Researcher: The target is the sugar-specific transcriptional regulator TrmB from Halobacteria, possibly just one domain of it: MDEETRAVLEEMPPSAKLVYKTLEYEGPLTQGELATESLLPSRTVRYALTTLTEEGVIEERLHIQDARKRLYSLSSEEHATADSDIAVDEPS

The starting antibody Fv, with its heavy chain (HC) and light chain (LC) each numbered sequentially, is: VH: EVKLEESGGGLVQPGRSMKLSCVASGFNFENRNMNWVRQSPEKGLEWIAQIRVGLGGDETYYSDSVKGRFTISRDDSKSSVYLQMKNLRSEDMGIYYCTWLGYKKSNWGQGTSVTVSS VL: DVVMTQTPLSLPVSLGDQASISCRSSQSLLKSSGLNNLHWYLQKPGQSPKLLIHRASYRASGVPDRFSGSGSGTDFTLKISRVEAEDLGVYFCSQKSGYRYTFGGGTKLELK

Predicted structure:
């Protein structure tokens, strides 16, 4: 976790920290899976994902098998290829 | 590809109303805080309104220059954000951008022009 | 409201020059986290603004390393080490305080 990300997370509500940590330990998850794994209400997960995405500490990709769903994971240059094989939230 | 497309601009007389629309694609719109930013030669870029995803429903915020006259709203089923502008003044003239202003990246539409003239 | 003041308003250059653009805020943008909520945008002719630098000194994805940002608190600088034709346009600084944004007046980078 880089210094910018740590500083950003320290100022976030506990629910956003929990969602971030859930992704850190469980890997990529959909919004529904996050609600299940974090034990947070769906509305709280949506709020957390909105905040984390705006800060750029997580990324959103299309779910390969269901284009209506998004898969969330931690932002990392080490885990992403330069040309990304998966659609990302922000255009290249 | 993220795309934001504004519409609804044009010529309007002072004191009249106009509604702008923005349709989004390429991201999960319902998890985004959306903004309107306008640009004019006199004032440059000016943030005017935001609609946020809140725990108890949508939360709206306005610049002082438009508060009480403009209303931002959204329809997640249409991936759309709106700006209802009432009692328009000459200082409201400009290009209106629909935006998502992330800290590490941002998305802007091409803008829709609003001209306030008699 | 936080007022953002940019200088100069116009910066004529030759290709290959260094360029330096200043942004000053009426209030400190330094957070307790140590981060500055100061961003730089470039608006090329006929285009909408595009994010260039976030949090004073971090380049956005795809931004060449000839762009660098520095400063803290109330005084910030954007530098371009070797101006290229694609860098011409209007540069804006911006800040976010709470949920509100304000922008600087812009600096037009243009050929002499």

Modeller: Every structure and outcome here is a computed prediction, with no laboratory measurement behind it.

Researcher: What happens with HC R32I and HC L101I?

Modeller: That variant is predicted to bind far more weakly than the start. HC Arg32, in CDR-H1, forms a salt bridge with target Glu60, which isoleucine cannot do, while HC Leu101, in CDR-H3, only grazes target Glu54. The variant has no reliable pose, so the lost charge is only a suspect.

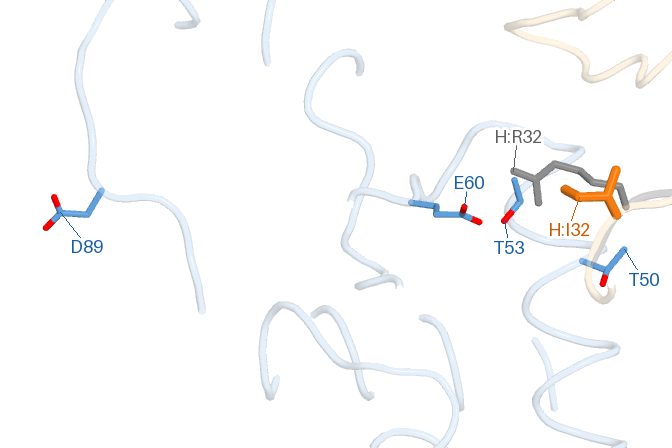
HC R32I near target Thr50, Thr53 and Glu60, with the old side chain gray, the new one orange and target residues blue. Throughout, dashed lines are the polar contacts of just the one model drawn; some don't hold up in repeat predictions, and the text doesn't count them.

Researcher: And HC G26D with HC G54T?

Modeller: It underperforms the start in silico. HC Asp26 loses glycine's faint contact with target Arg70, and HC Thr54, in CDR-H2, brushes target Arg46 instead of Tyr47. Despite new contacts elsewhere, HC Arg52 loses its salt bridge to target Glu54 and HC Leu55 leaves target Tyr47, suggesting that CDR-H2 shifts.

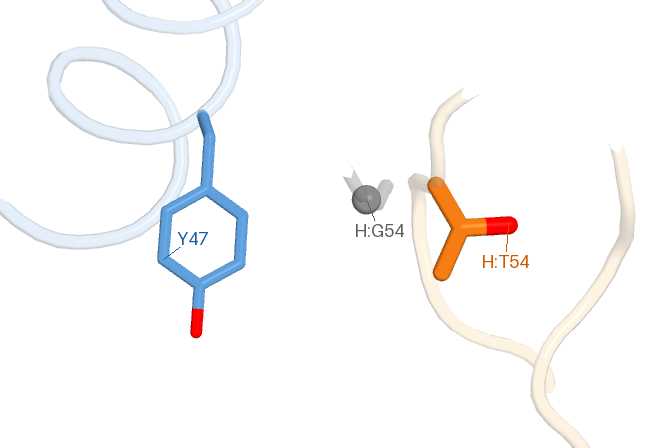
HC G54T beside target Tyr47.

Researcher: How about HC N33T with HC G102Y?

Modeller: The pair is expected to reduce affinity sharply, and no dependable pose emerges. HC Asn33 normally hydrogen-bonds to target Glu54, and HC Gly102 lies just against that glutamate. Threonine may be too short for the bond, or tyrosine too bulky for the space.

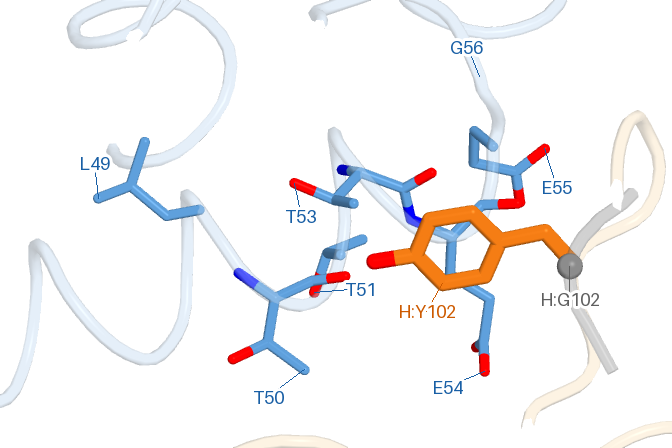
HC G102Y near target Thr53, Glu54 and Glu55, with the variant laid onto the earlier design's pose.

Researcher: What do HC G26R and LC S33F do?

Modeller: They score level with the start, which remains the running best. HC Arg26 finds no lasting partner. In CDR-L1, LC Ser33 rests on target Ala7 and bonds through its backbone to Glu11. Phenylalanine loses that bond but covers target Ala7, Glu10 and Glu11, perhaps an even trade.

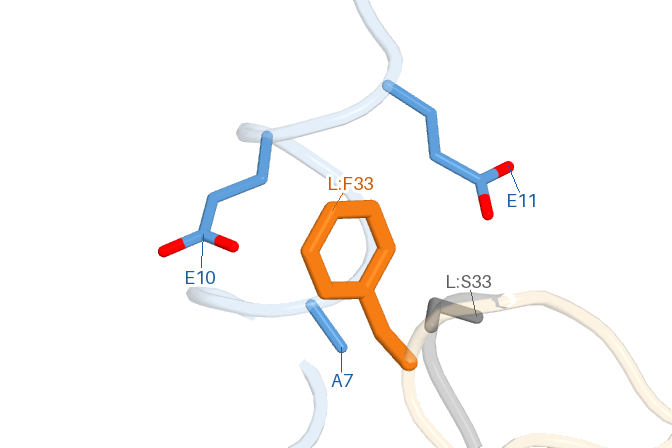
LC S33F with target Ala7, Glu10 and Glu11.

Researcher: What about HC G102S and HC K105R, both in CDR-H3?

Modeller: This is expected to be a weaker binder. HC Ser102 presses against target Glu54 more than glycine does, while HC Trp100 loses its hold on that residue, so even a small side chain may crowd the spot. Neither lysine nor arginine at HC 105 engages the target steadily.

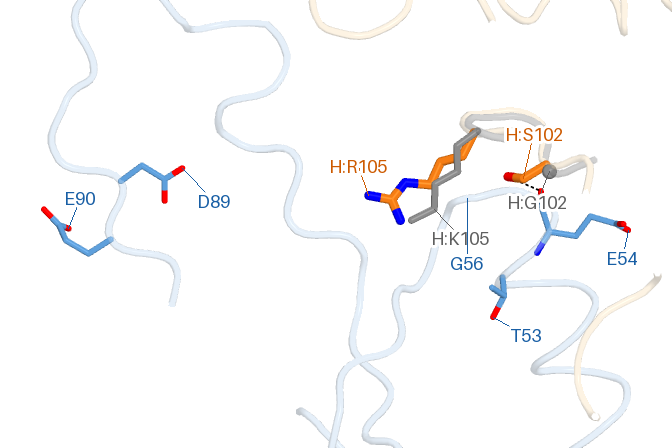
HC G102S and HC K105R near target Thr53, Glu54 and Gly56.

Researcher: And LC S33N alone?

Modeller: It is predicted to bind more tightly and becomes the running best. Serine's backbone bond to target Glu11 gives way to asparagine lying against both Ala7 and Glu11. A somewhat longer polar side chain may suit this acidic helix, though the contacts only partly explain the gain.

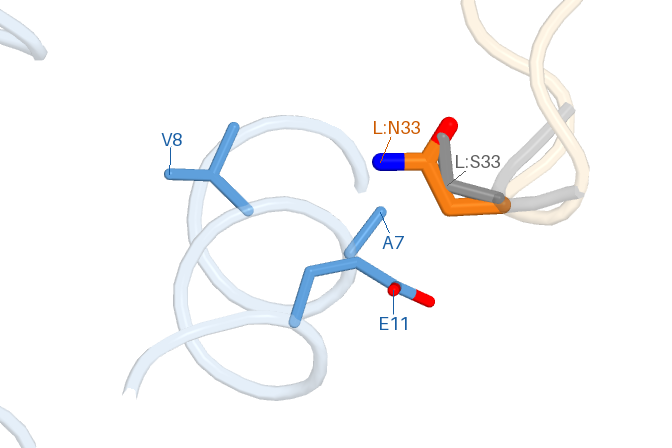
LC S33N with target Ala7, Val8 and Glu11.

Researcher: On that background, how do HC N28K and LC S61E fare?

Modeller: They score below the running best. At HC 28, in CDR-H1, lysine keeps the backbone bond to target Glu60 and the contact with Arg70, but loses asparagine's hydrogen bond to target Tyr72. LC 61 makes no steady contact either way. The missing bond, or a positive charge beside target Arg70, could be the cost.

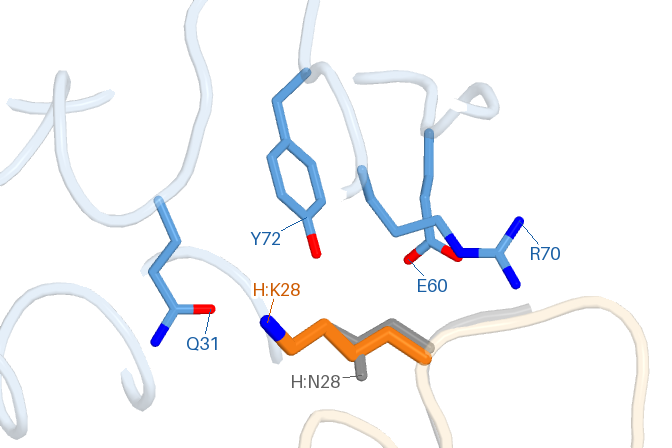
HC N28K among target Gln31, Glu60, Arg70 and Tyr72.

Researcher: What does HC L101Y do by itself?

Modeller: It is expected to be a much weaker binder. Both residues merely skim target Glu54, so direct contacts don't explain it. HC Tyr103 stops packing against that glutamate and HC Leu55 loses a backbone bond to target Arg43, although HC Lys104 gains a salt bridge to target Glu4. Leucine probably helps shape CDR-H3.

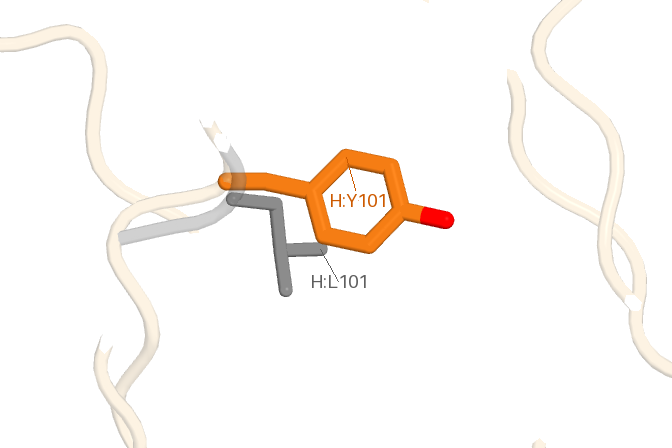
HC L101Y, with no target residue close enough to be drawn.

Researcher: And LC R55M?

Modeller: That substitution is expected to reduce affinity. LC Arg55, in CDR-L2, forms salt bridges with target Glu4 and Glu55, linking two helices. Methionine is long but uncharged and hardly reaches Glu4, and LC Leu35 loses that glutamate too. This acidic patch appears to want a positive charge.

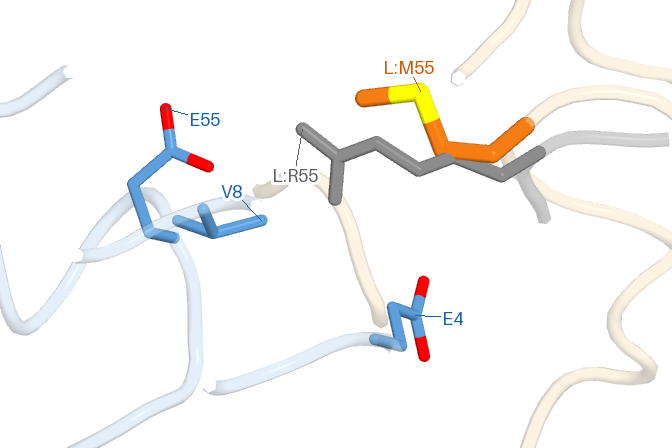
LC R55M near target Glu4, Val8 and Glu55.

Researcher: What if HC L101R is combined with LC R55F?

Modeller: The variant scores far below the running best and has no trustworthy pose. Phenylalanine cannot make the salt bridges to target Glu4 and Glu55, and arginine puts a charge where leucine may support CDR-H3. Either could be responsible.

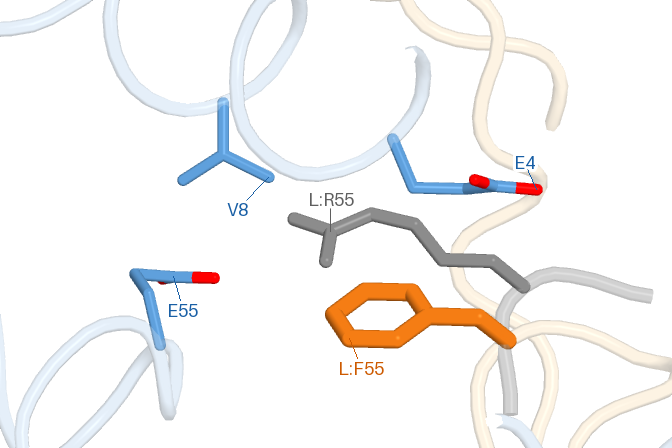
LC R55F near target Glu4, Val8 and Glu55.

Researcher: How about HC W100R with LC S61Y?

Modeller: It is predicted to bind much more weakly. HC Trp100 lies across target Thr53 and Glu54, whereas arginine holds no steady contact, even with acidic residues nearby. HC Arg32 also loses its salt bridge to target Glu60. LC Tyr61 newly touches target Glu77, but that seems a poor exchange for the broad ring.

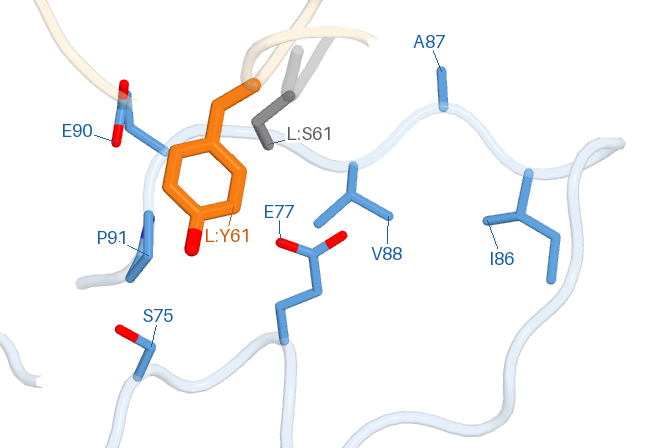
LC S61Y near target Ser75, Glu77 and Ile86.

Researcher: What about HC L55P and HC G56E, in CDR-H2?

Modeller: Together they are expected to enhance affinity, and both are carried forward. Proline keeps leucine's contact with target Tyr47 but drops its backbone bond to Arg43, which HC Glu56, like glycine, only brushes. Their neighbours, however, now grip target Arg43: HC Gly54 and Gly57 through the backbone, and HC Asp58 through a salt bridge. The loop may settle into a more suitable shape, though neither substitution can be credited alone.

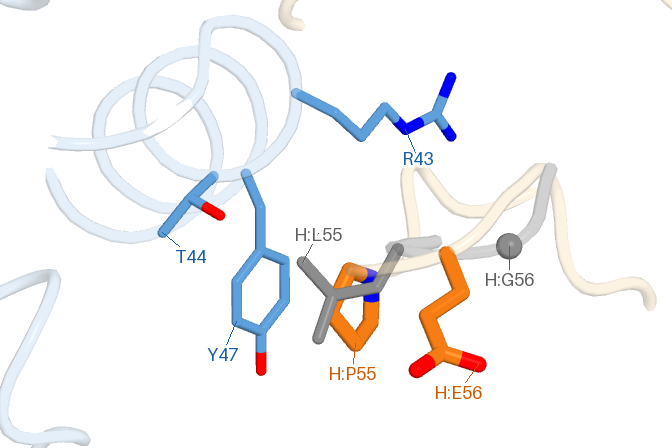
HC L55P and HC G56E with target Arg43, Thr44 and Tyr47.

Researcher: And adding HC G57R with HC Y103T?

Modeller: This variant outperforms the running best in silico and takes its place. HC Arg57 retains glycine's backbone bond to target Arg43. HC Thr103 keeps the main-chain bond to target Glu54 and the packing on Glu55, giving up tyrosine's packing on Glu54 but adding a hydrogen bond to Glu55. That short hydroxyl-bearing side chain plausibly helps, even as CDR-L1 loses hydrogen bonds to target Glu11.

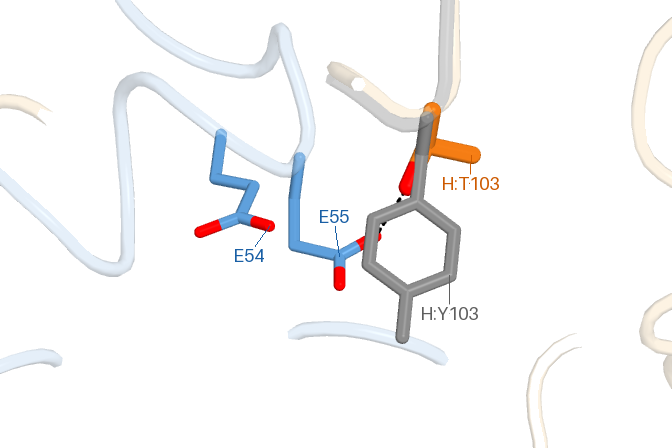
HC Y103T with target Glu54 and Glu55.

Researcher: What comes of HC G54A with LC Y58N?

Modeller: Affinity is expected to fall. HC Ala54 loses glycine's backbone bond to target Arg43, and HC Arg57 loses its own, so the turn may need glycine's flexibility. In CDR-L2, LC Asn58 scarcely meets target Glu4, where tyrosine packs, and LC His54 loses its hydrogen bond there. Both sites may contribute.

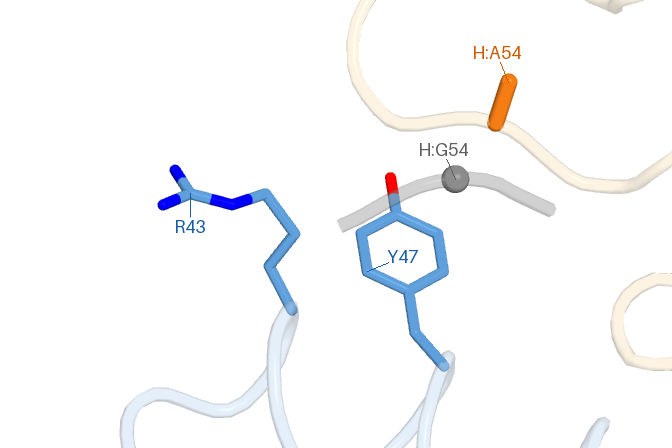
HC G54A near target Arg43 and Tyr47.

Researcher: How do HC P55L and HC R57E compare?

Modeller: They are predicted to bind about as tightly as the running best, which stays. Leucine rests on target Tyr47 just as proline does. HC Glu57 loses the backbone bond to target Arg43 and forms no salt bridge despite the opposite charge. Neither proline nor arginine looks essential here.

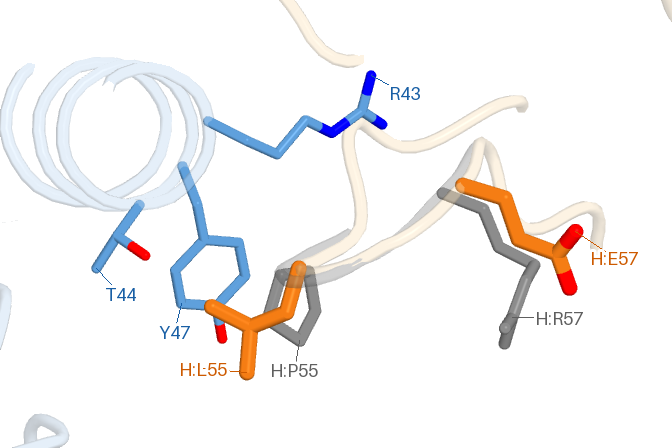
HC P55L and HC R57E with target Arg43, Thr44 and Tyr47.

Researcher: And HC P55L with HC N31A?

Modeller: That pair underperforms in silico. Alanine keeps the backbone bond to target Thr50 but lacks HC Asn31's amide, which bonds to target Gln31 and Tyr72. HC Glu30 and Val53 also lose target Arg46. HC Leu55 still meets target Tyr47 and regains its backbone bond to Arg43, so the missing amide is the likelier cause.

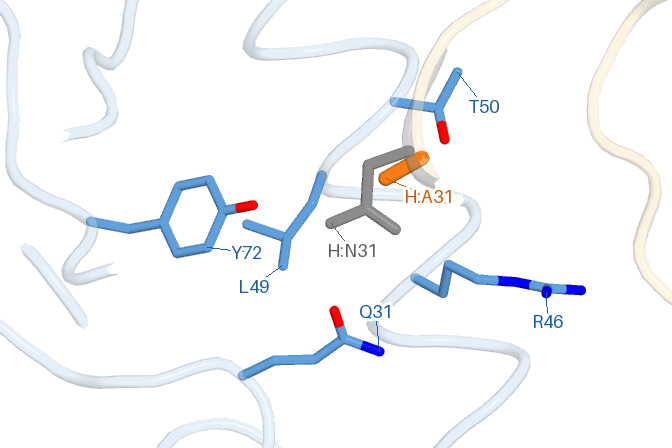
HC N31A near target Gln31, Arg46, Thr50 and Tyr72.

Researcher: What about HC G54R with LC S61T?

Modeller: It scores far below the running best. HC Arg54 only grazes target Tyr47, and target Arg43 loses its backbone bonds from HC 54 and 57 and its salt bridge with HC Asp58. LC 61 remains without a steady contact. Bulk and like charge near target Arg43 probably unsettle the turn.

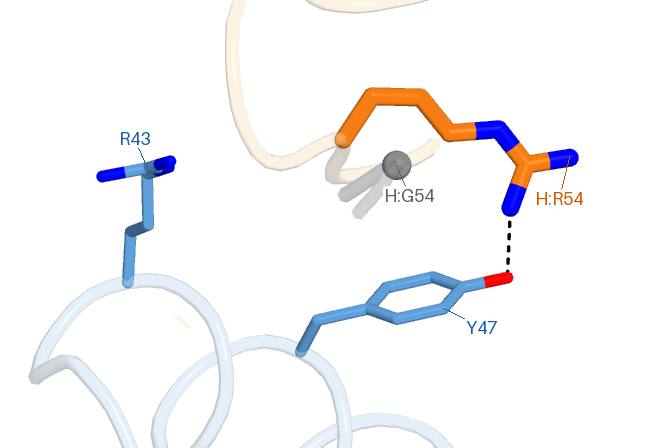
HC G54R near target Arg43 and Tyr47.

Researcher: Which design comes out best overall?

Modeller: The one carrying LC S33N and HC L55P, G56E, G57R and Y103T. It has a confidently modelled interface and is predicted to bind far more tightly than the start: VH: EVKLEESGGGLVQPGRSMKLSCVASGFNFENRNMNWVRQSPEKGLEWIAQIRVGPERDETYYSDSVKGRFTISRDDSKSSVYLQMKNLRSEDMGIYYCTWLGTKKSNWGQGTSVTVSS VL: DVVMTQTPLSLPVSLGDQASISCRSSQSLLKSNGLNNLHWYLQKPGQSPKLLIHRASYRASGVPDRFSGSGSGTDFTLKISRVEAEDLGVYFCSQKSGYRYTFGGGTKLELK

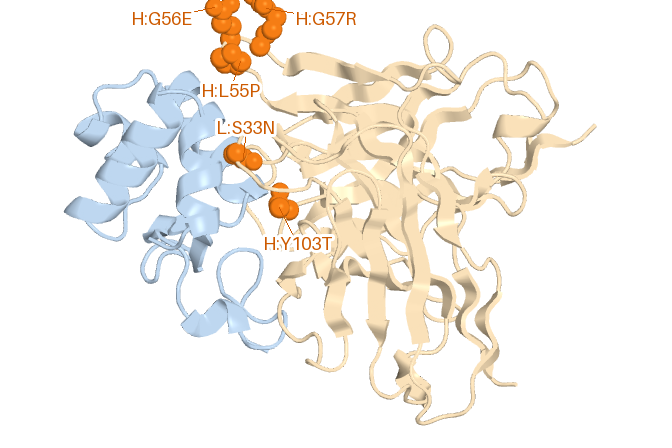
The whole final complex, with the target pale blue, the binder pale orange and side chains that differ from the start as orange spheres.

Researcher: So what does this target want from a binder?

Modeller: The predictions favor positive and polar groups facing its glutamates: LC Arg55 for target Glu4 and Glu55, HC Arg32 for target Glu60, LC Lys96 and HC Asn33 for target Glu54, HC Thr103 for target Glu55, and LC Asn33 beside target Glu11. They favor amides at HC 28 and 31 for target Tyr72 and Gln31, and tryptophan at HC 100 over target Thr53 and Glu54. On the basic side, target Arg43 and Arg46 take backbone bonds and salt bridges from HC Asp58 and Asp76 respectively, while target Tyr47 accepts proline or leucine at HC 55.

They disfavor removing the charge at LC 55 or replacing HC Leu101, and, less certainly because those substitutions come in pairs, adding side chains at HC Gly54 and Gly102. These last three residues have little side-chain contact with the target but seem to let the loops fit.